# Reshaping a minibinder against a Cloacibacterium protein

The target is a DUF4348 domain-containing protein from Cloacibacterium.

Target sequence: MKIILPIFILIIFSNCQDQKIENNFNPQENQVLTVEEDFNAFFEKFKKDSVFQKQRVVFPLKVRIFNTDNLKTEENSLEEKNYEFLKIDENEVSIEKKISKDSVKIILKGKDNGIYIETQFLKDNGIWKLESYNDQST

Starting binder sequence: DIEYFLKDVVGVDENGDLDEAVENAREFVSLLRKKLKRVDPDSEALFFFIDNLERVFERFGKQSISAEEYYELLRKAPFLNGKLQKVIEFILNN

Predicted structure:
């Protein structure tokens, strides 16, 4: 029988720093704008850390896969329990970024193979999450 | 099969001229792009497939000193074997 440790969430009000400058202990502001996450820093961690990666996926994950047998794109939703680490081998693929204000598309292109994978990231409440996965590899 | 595809569809003949074979491959890629623009102009995957095909044809063309070598490199290339021909038939026949 597994022992599951409870997760304790410690909410820390920043009462020592804010007293001198803004006096802005608005709980709504603390919830909305605690940190604005840089995409490049996020993506470097996302690529390497399987626990972090899974935590930053929107479930059910929208999945599209091009099927070369019938030349049709199949659409599915992937549940958290079935999610597997997205491993990016930069020796086999190149990475292209298409950046918008609150959205980044990462395109993985095979160097000497038919890999073509688009991943869509959206920024929500200041943090980046993977919203969709589109495998159009041939 | 791959031999029919290279010799009769693309125009890469191992007994022919290398420069002609390379040019025939370029014209074939151009034909695929023109056809795809009409069939599915918004398909990033299929345009990337054509780009990959072009890269293979160009790389081996520069690498080769004879049409025989060019043909053999293409015939053995993993990308050009398997399901490639089904994708090309879709583009050409629609």
């Amino acid at each position: 029988m597994k022992i599951i440790l409870p997760i304790f969430i410690l909410i820390i009000f920043s009462n020592c720093q804010d007293q001198k400058i803004e006096n802005n202990f608005n709980p709504q502001e603390n919830q909305v704008l605690t940190v604005e996450e840089d995409f490049n820093a996020f993506f470097e961690k996302f690529k390497k850390d399987s626990v972090f990666q899974k935590q930053r996926v929107v479930f059910p994950l929208k999945v599209r896969i091009f099927n070369t047998d019938n030349l049709k794109t199949e659409e599915n939703s992937l549940e958290e329990k079935n999610y597997e680490f997205l491993k990016i081998d930069e020796n086999e693929v190149s990475i292209e970024k298409k950046i918008s204000k609150d959205s980044v598309k990462i395109i993985l292109k095979g160097k000497d193979n038919g890999i073509y994978i688009e991943t869509q990231f959206l920024k929500d409440n200041g943090i980046w999450k993977l919203e969709s996965y589109n495998d159009q590899s041939t | 099969d791959i031999e029919y595809f290279l010799k009769d569809v693309v125009g890469v003949d191992e007994n022919g001229d290398l420069d002609e074979a390379v040019e025939n491959a370029r014209e074939f890629v151009s034909l695929l792009r023109k056809k795809l623009k009409r069939v599915d102009p918004d398909s990033e995957a299929l345009f990337f497939f054509i780009d990959n095909l072009e890269r293979v044809f160009e790389r081996f063309g520069k690498q080769s000193i004879s049409a025989e070598e060019y043909y053999e490199l293409l015939r053995k290339a993993p990308f050009l074997n398997g399901k490639l021909q089904k994708v090309i038939e879709f583009i050409l026949n629609n």

Every structure here is a computed model, and every binding outcome is a prediction rather than a measurement.

## Binder helices 3 and 5

Q: What happens when the starting binder takes A45Y in helix 3 and K86R in helix 5?

A: The design is predicted to bind worse. Originally, binder Ala45 rests against target Gln136, and binder Lys86 hydrogen-bonds to the backbone of target Asp69. The new design cannot be placed reliably, so its contacts offer no explanation. The starting binder remains the working design.

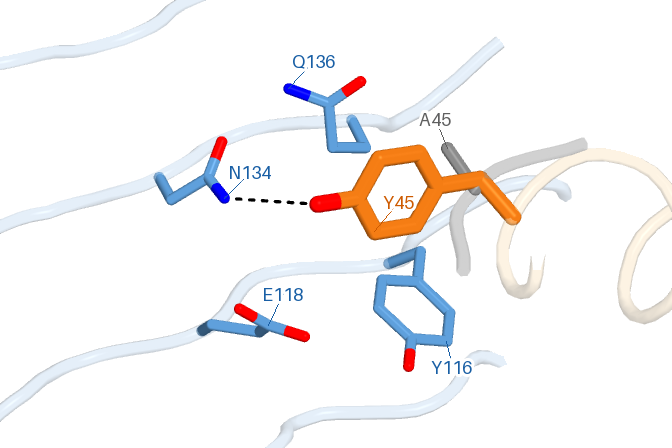
A45Y near target Tyr116, Glu118 and Gln136, with the old side chain in gray, the new one in orange and target residues in blue. The close-ups each come from a single predicted structure, whose polar contacts are dashed; only those that persist from model to model count as bonds in the text.

Q: What about F48M and F49V, which replace neighboring aromatic rings in helix 3?

A: The predicted effect is negative, and neither change is kept. Binder Phe48 and Phe49 lie against target Tyr116 and Thr138, respectively. Methionine and valine may cover those surfaces less well, but the modeled complex is too uncertain to tell.

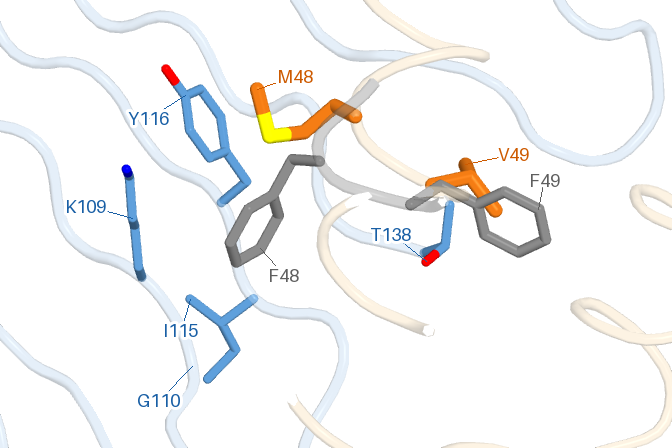
F48M and F49V beside target Lys109, Tyr116 and Thr138.

Q: How does F49Y, which adds just a hydroxyl group, fare?

A: It comes out behind in the prediction and is dropped. Binder Phe49 meets target Thr138, whereas the tyrosine version finds no dependable binding position. Perhaps a hydroxyl at the tip of a rigid ring lacks room or a partner here.

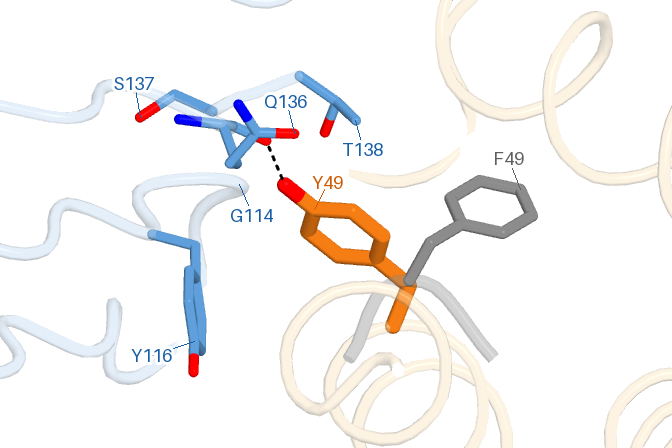
F49Y with target Gly114, Tyr116 and Thr138.

Q: What does shortening an acidic side chain in helix 3 with E44D do?

A: Predicted binding is about the same. Binder Glu44 sits near the like charge of target Glu118, while aspartate forms a salt bridge with target Lys98. Binder Ala45 also gains contact with target Tyr116, but binder Arg55 loses its hydrogen bond to the backbone of target Gly110. These effects may cancel, and the working design keeps Glu44.

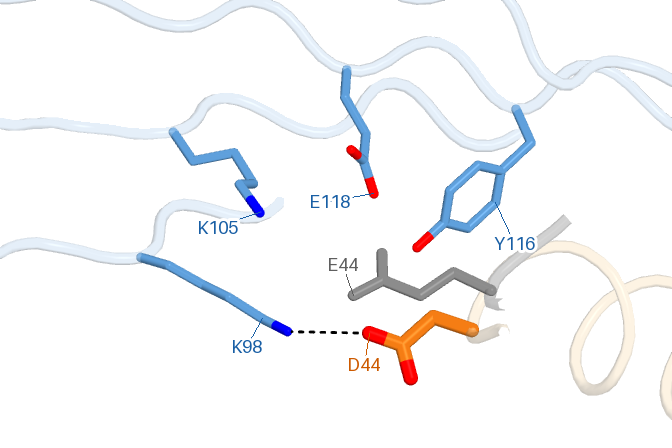
E44D among target Lys98, Tyr116 and Glu118.

Q: What if F49Q swaps the ring for a flexible amide?

A: This change is predicted to boost binding greatly, and it enters the working design. Like phenylalanine, binder Gln49 touches target Thr138, but it also meets target Gly114 and hydrogen-bonds to its backbone. An amide plausibly suits this loop because it can satisfy a backbone polar group that phenylalanine cannot.

The binder also shifts, so the benefit may be spread out. Its Glu44 forms a salt bridge with target Lys98, its Ala45 reaches target Tyr116, and its Lys83 reaches target Thr138, although its Arg55 lets go of target Gly110.

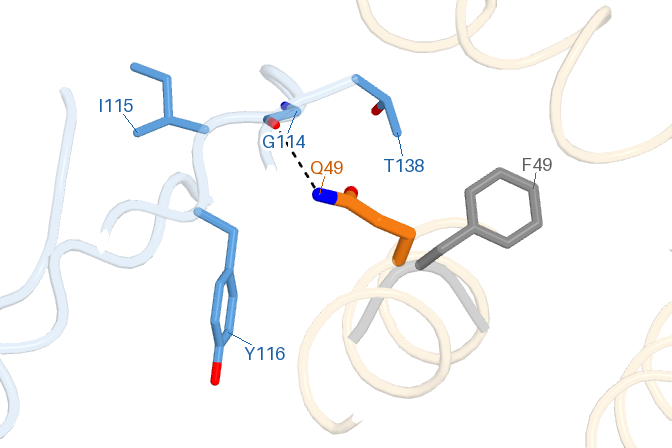
F49Q beside target Gly114, Tyr116 and Thr138.

## The target loops around Gly114 and Thr138

Q: With binder Gln49 in place, what do R38K in helix 2 and F79I in a loop do?

A: The predicted effect is neutral, so both are left out. Neither side chain at binder position 38 holds steady contact with the target. Binder Phe79 spans target Asp112, Asn113 and Gly114, while isoleucine meets only Asp112, adding a hydrogen bond between their backbones. Binder Gln49 slips off target Thr138. The new bond may offset the lost surface.

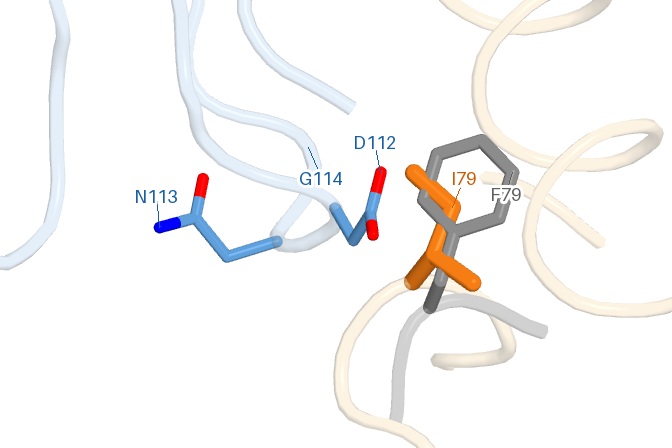
F79I next to target Asp112, Asn113 and Gly114.

Q: How do K83R and L84F, side by side in helix 5, affect the design?

A: They are expected to hurt binding badly and are not kept. Binder Lys83 contacts target Thr68 and Thr138, but arginine here retains only Thr68. Binder Leu84 also leans on target Thr138, which phenylalanine merely grazes, and binder Phe79 loses target Asn113. Extra bulk may spoil the fit, though neither change is tested alone.

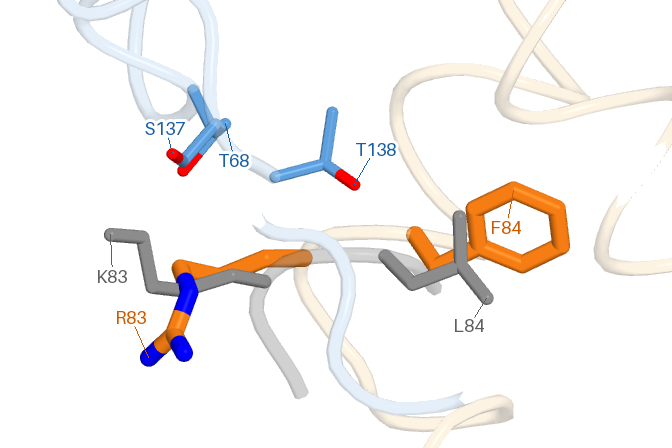
K83R and L84F near target Thr68, Ser137 and Thr138.

Q: What happens when K83R is paired with N52S in helix 3?

A: This design is predicted to bind better, and both changes join F49Q in the working design. Binder Arg83 keeps lysine's contacts with target Thr68 and Thr138 and adds a hydrogen bond to the backbone of target Ser137, a natural role for a long hydrogen-bond donor. Binder Asn52 only skims target Gly110 and Asp112, and serine skims just Asp112. Nearby, binder Arg55 gains a salt bridge with that aspartate.

Neither change can take sole credit. The contrast with the previous design suggests that what accompanies K83R matters.

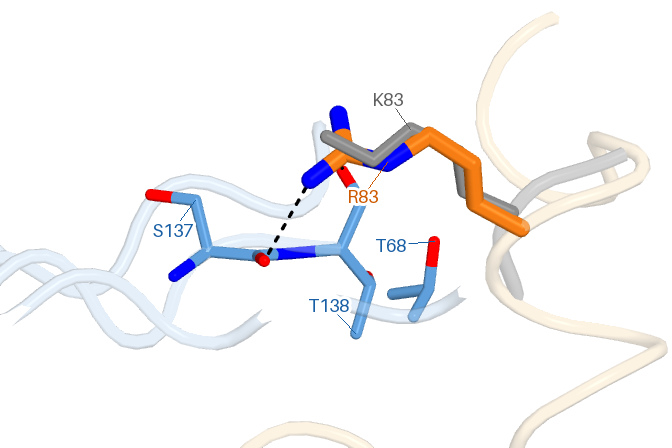
K83R with target Thr68, Ser137 and Thr138.

Q: What does a small, branched side chain do in Q49V?

A: It is predicted to diminish binding sharply, so binder Gln49 stays. Valine loses glutamine's hydrogen bond and contact with target Gly114 and hardly reaches target Thr138. Binder Arg55 and Val56 also release target Asp112, and binder Arg83 leaves target Thr68. New contacts from binder Glu44 to target Tyr116 and binder Val87 to target Thr138 apparently cannot compensate.

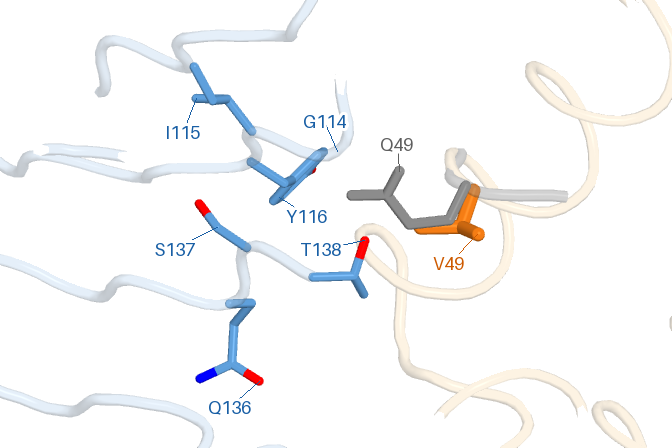
Q49V amid target Gly114, Tyr116 and Thr138.

Q: How about Q49W, a large ring that can donate a hydrogen bond?

A: It comes out far behind in the prediction and is discarded. Tryptophan touches and hydrogen-bonds to target Thr138 but gives up glutamine's hold on target Gly114. Binder Arg55 and Arg83 lose their bonds to target Asp112 and Ser137, respectively. Of the residues tried here, only glutamine is seen bonding to the target's Gly114 backbone, which suggests that the particular partner matters.

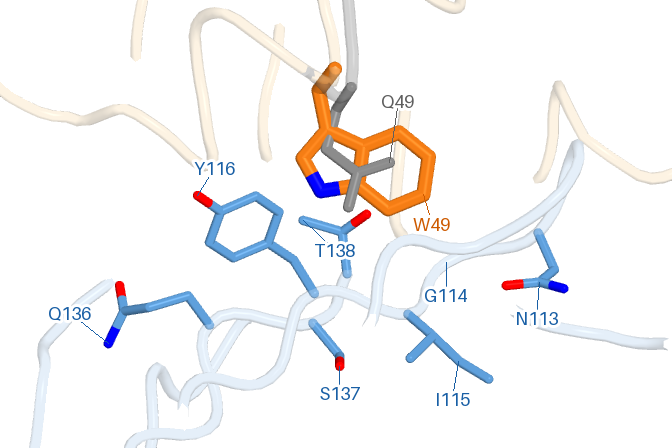
Q49W alongside target Gly114, Ser137 and Thr138.

Q: What follows when R83F puts a ring into helix 5?

A: The predicted effect is strongly negative, and the working design keeps Arg83. Phenylalanine still meets target Thr68 but loses target Thr138 and the hydrogen bond to target Ser137. Binder Val87 also parts from target Thr68. This site seems to prefer a long, flexible side chain with a polar tip, a description that covers lysine too.

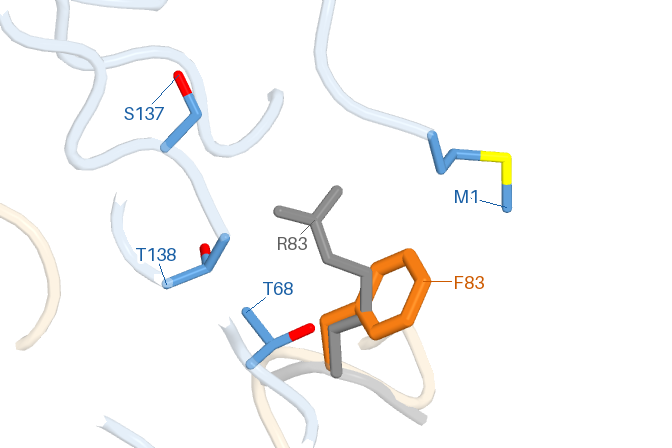
R83F near target Thr68, Ser137 and Thr138.

## Binder helix 3, from target Asp112 to the strands

Q: How does the design respond to S52A and R59N?

A: It is predicted to bind far worse, and both changes are set aside. Binder position 52 stays marginal, brushing target Asn113 instead of Asp112. Binder Arg59 forms a salt bridge with target Asp112, which the shorter, neutral asparagine scarcely reaches. Binder Arg55, Val56 and Phe79 lose that aspartate too.

Binder Phe48 gains contact with target Gly114, and binder Gln49 a hydrogen bond to target Thr138. The losses around target Asp112 probably outweigh these gains, though the two changes cannot be separated.

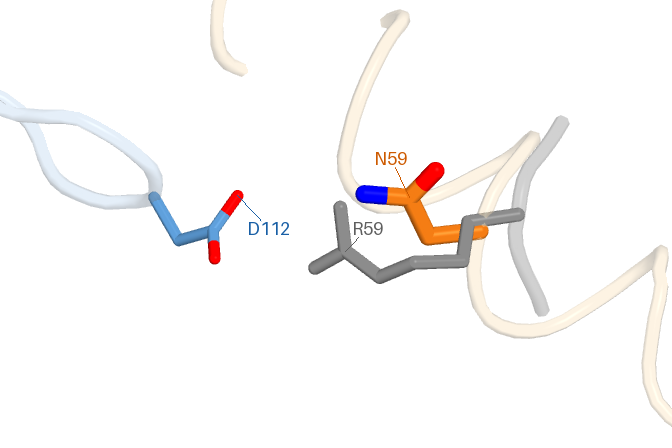
R59N beside target Asp112.

Q: What do F48I and R55Q do together?

A: They are expected to hurt binding considerably, and neither is adopted. In the working design, Phe48 covers target Lys109, Gly110 and Tyr116, while binder Arg55 pairs with target Asp112. The altered binder has no trustworthy placement. Losing the broad ring, the positive charge or both could be responsible.

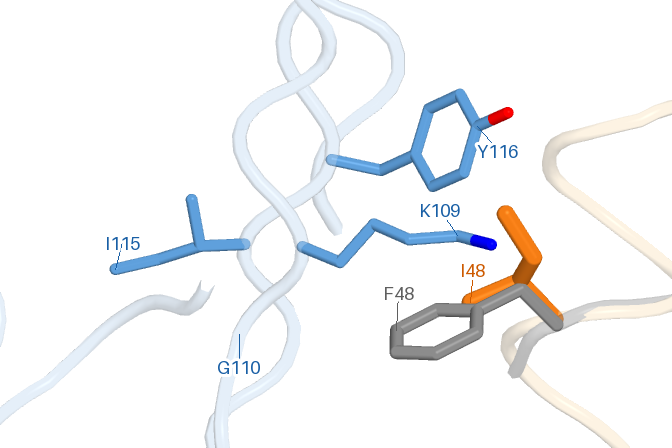
F48I, laid onto the earlier design's pose, with target Lys109, Gly110 and Tyr116.

Q: What if E44Y trades an acid for an aromatic ring?

A: The design falls well behind in the prediction, so binder Glu44 remains. Glutamate forms a salt bridge with target Lys98 while sitting near target Glu118. Tyrosine instead settles against target Tyr116, and binder Arg55 and Val56 lose target Asp112. The larger side chain may disturb how the whole helix sits.

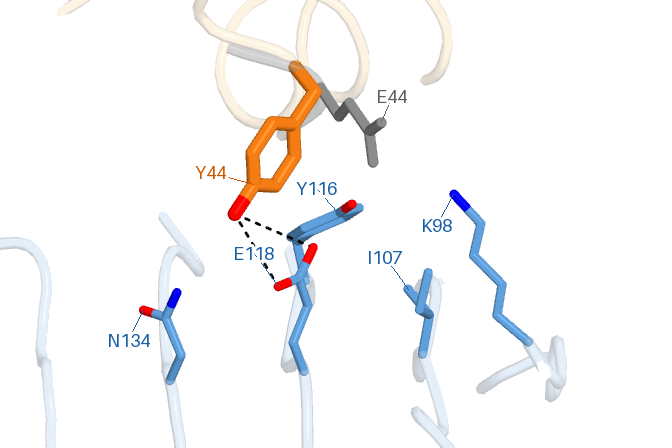
E44Y among target Lys98, Tyr116 and Glu118.

Q: How does E44D behave in the current working design?

A: Predicted binding is essentially unchanged, and the change is not kept. This time aspartate only brushes target Lys98 and Tyr116, without glutamate's salt bridge or its close approach to target Glu118. Losing that bridge is therefore unlikely to explain the tyrosine result by itself.

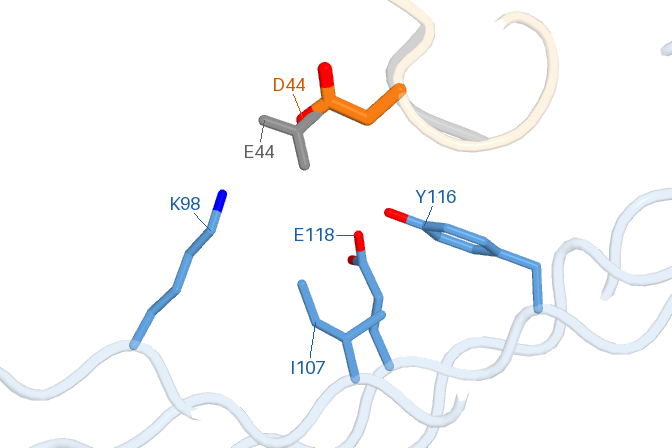
E44D with target Lys98, Ile107, Tyr116 and Glu118.

## Binder helix 3 and the patch around target Asp69

Q: What comes of A45N in helix 3 with K86Y in helix 5?

A: The pair is predicted to diminish binding greatly and is dropped. Binder Asn45 keeps alanine's contacts with target Tyr116 and Gln136. Binder Lys86 has a salt bridge with target Asp69, which tyrosine exchanges for contact with target Leu71. Binder Arg83 also loses its hydrogen bond to target Ser137. The missing polar contacts are a plausible cause, but either change could contribute.

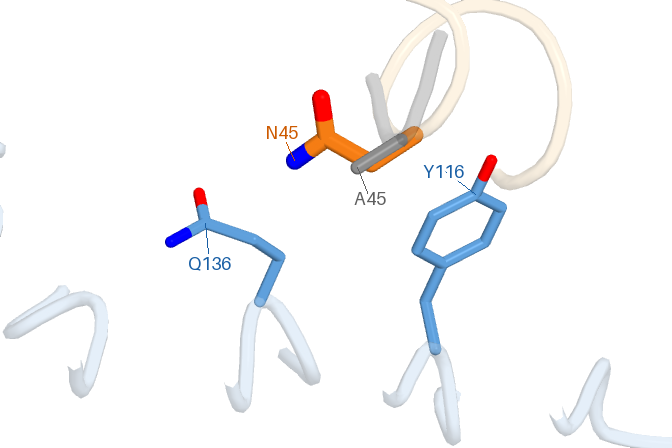
A45N next to target Tyr116 and Gln136.

Q: What does R55Y do on its own in helix 3?

A: Its predicted effect is strongly negative, so binder Arg55 stays. The salt bridge with target Asp112 gives way to a ring resting on target Lys111. Binder Ser52 gains a hydrogen bond to that lysine's backbone, while binder Gln49 no longer fits closely against target Gly114. A positive charge appears to suit this acidic loop better, consistent with the design containing R55Q.

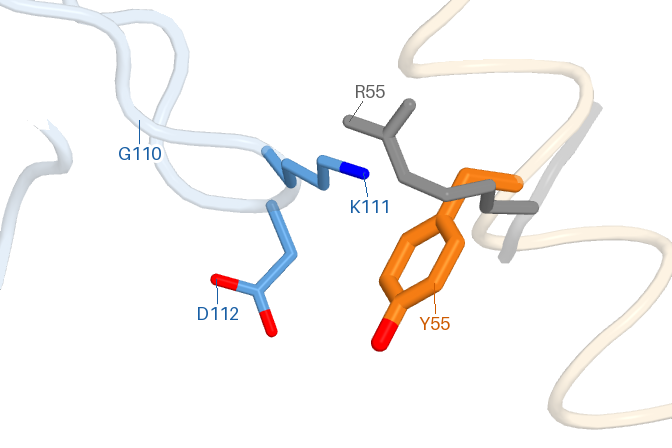
R55Y beside target Gly110, Lys111 and Asp112.

Q: How do K86G and V87N in helix 5 fare?

A: The design is predicted to bind much worse, and neither change is kept. Binder Lys86 pairs with target Asp69, and binder Val87 nestles against target Thr68 and Leu71. The new complex is too uncertain to read. Lost charge and nonpolar contact could matter, as could glycine's tendency to loosen helices.

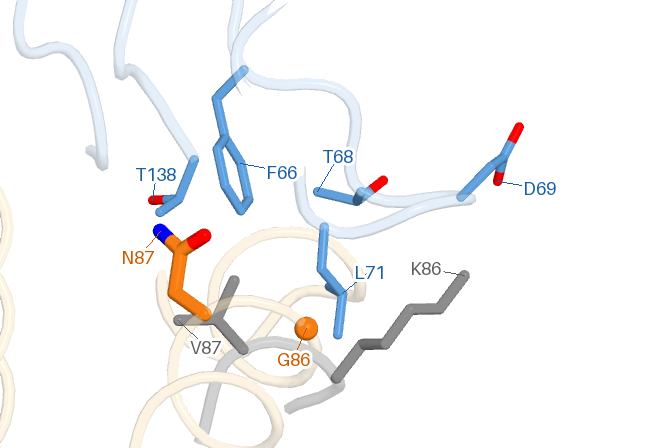
K86G and V87N near target Thr68, Asp69 and Leu71.

## The whole interface

The best design carries F49Q, N52S and K83R. It is predicted to bind far better than the starting binder, and its interface is modeled with confidence.

Final binder sequence: DIEYFLKDVVGVDENGDLDEAVENAREFVSLLRKKLKRVDPDSEALFFQIDSLERVFERFGKQSISAEEYYELLRKAPFLNGRLQKVIEFILNN

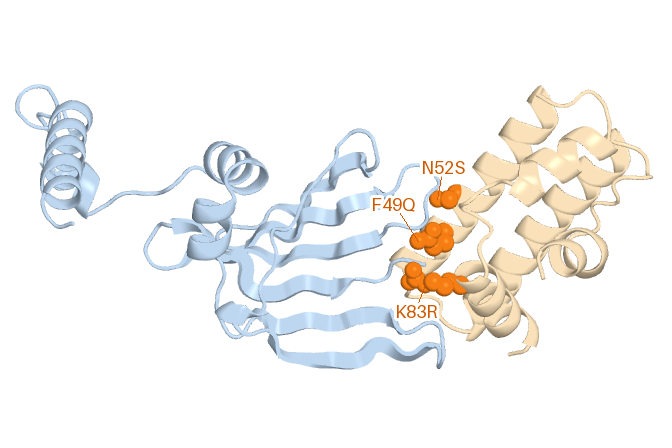
The final complex, with the target in pale blue, the binder in pale orange and the side chains changed by F49Q, N52S and K83R as orange spheres.

The predictions favor a binder that offers polar partners to the target's loops. The clearest case is glutamine at binder position 49, bonding to the backbone of target Gly114 while touching target Thr138. They also favor long, positive side chains: binder Arg55 and Arg59 at target Asp112, binder Lys86 at target Asp69, and binder Arg83 at the backbone of target Ser137, in a design that also has a small serine at position 52.

Nonpolar contacts complete the modeled interface. Binder Ala45 and Phe48 meet target Tyr116, binder Val56 and Phe79 line the target's Asp112 loop, and binder Val87 and Phe90 cover target Leu71. Evidence for these residues, and for binder positions 52, 59 and 86, is less direct, since none is changed alone. Binder position 44, near target Lys98, accepts either acidic residue.

The predictions disfavor aromatic rings at binder positions 44, 49, 55 and 83, valine at 49, and designs that strip positive charge from around target Asp112 or Asp69. At these loops, they favor a flexible side chain that reaches a specific polar partner over one that simply adds bulk.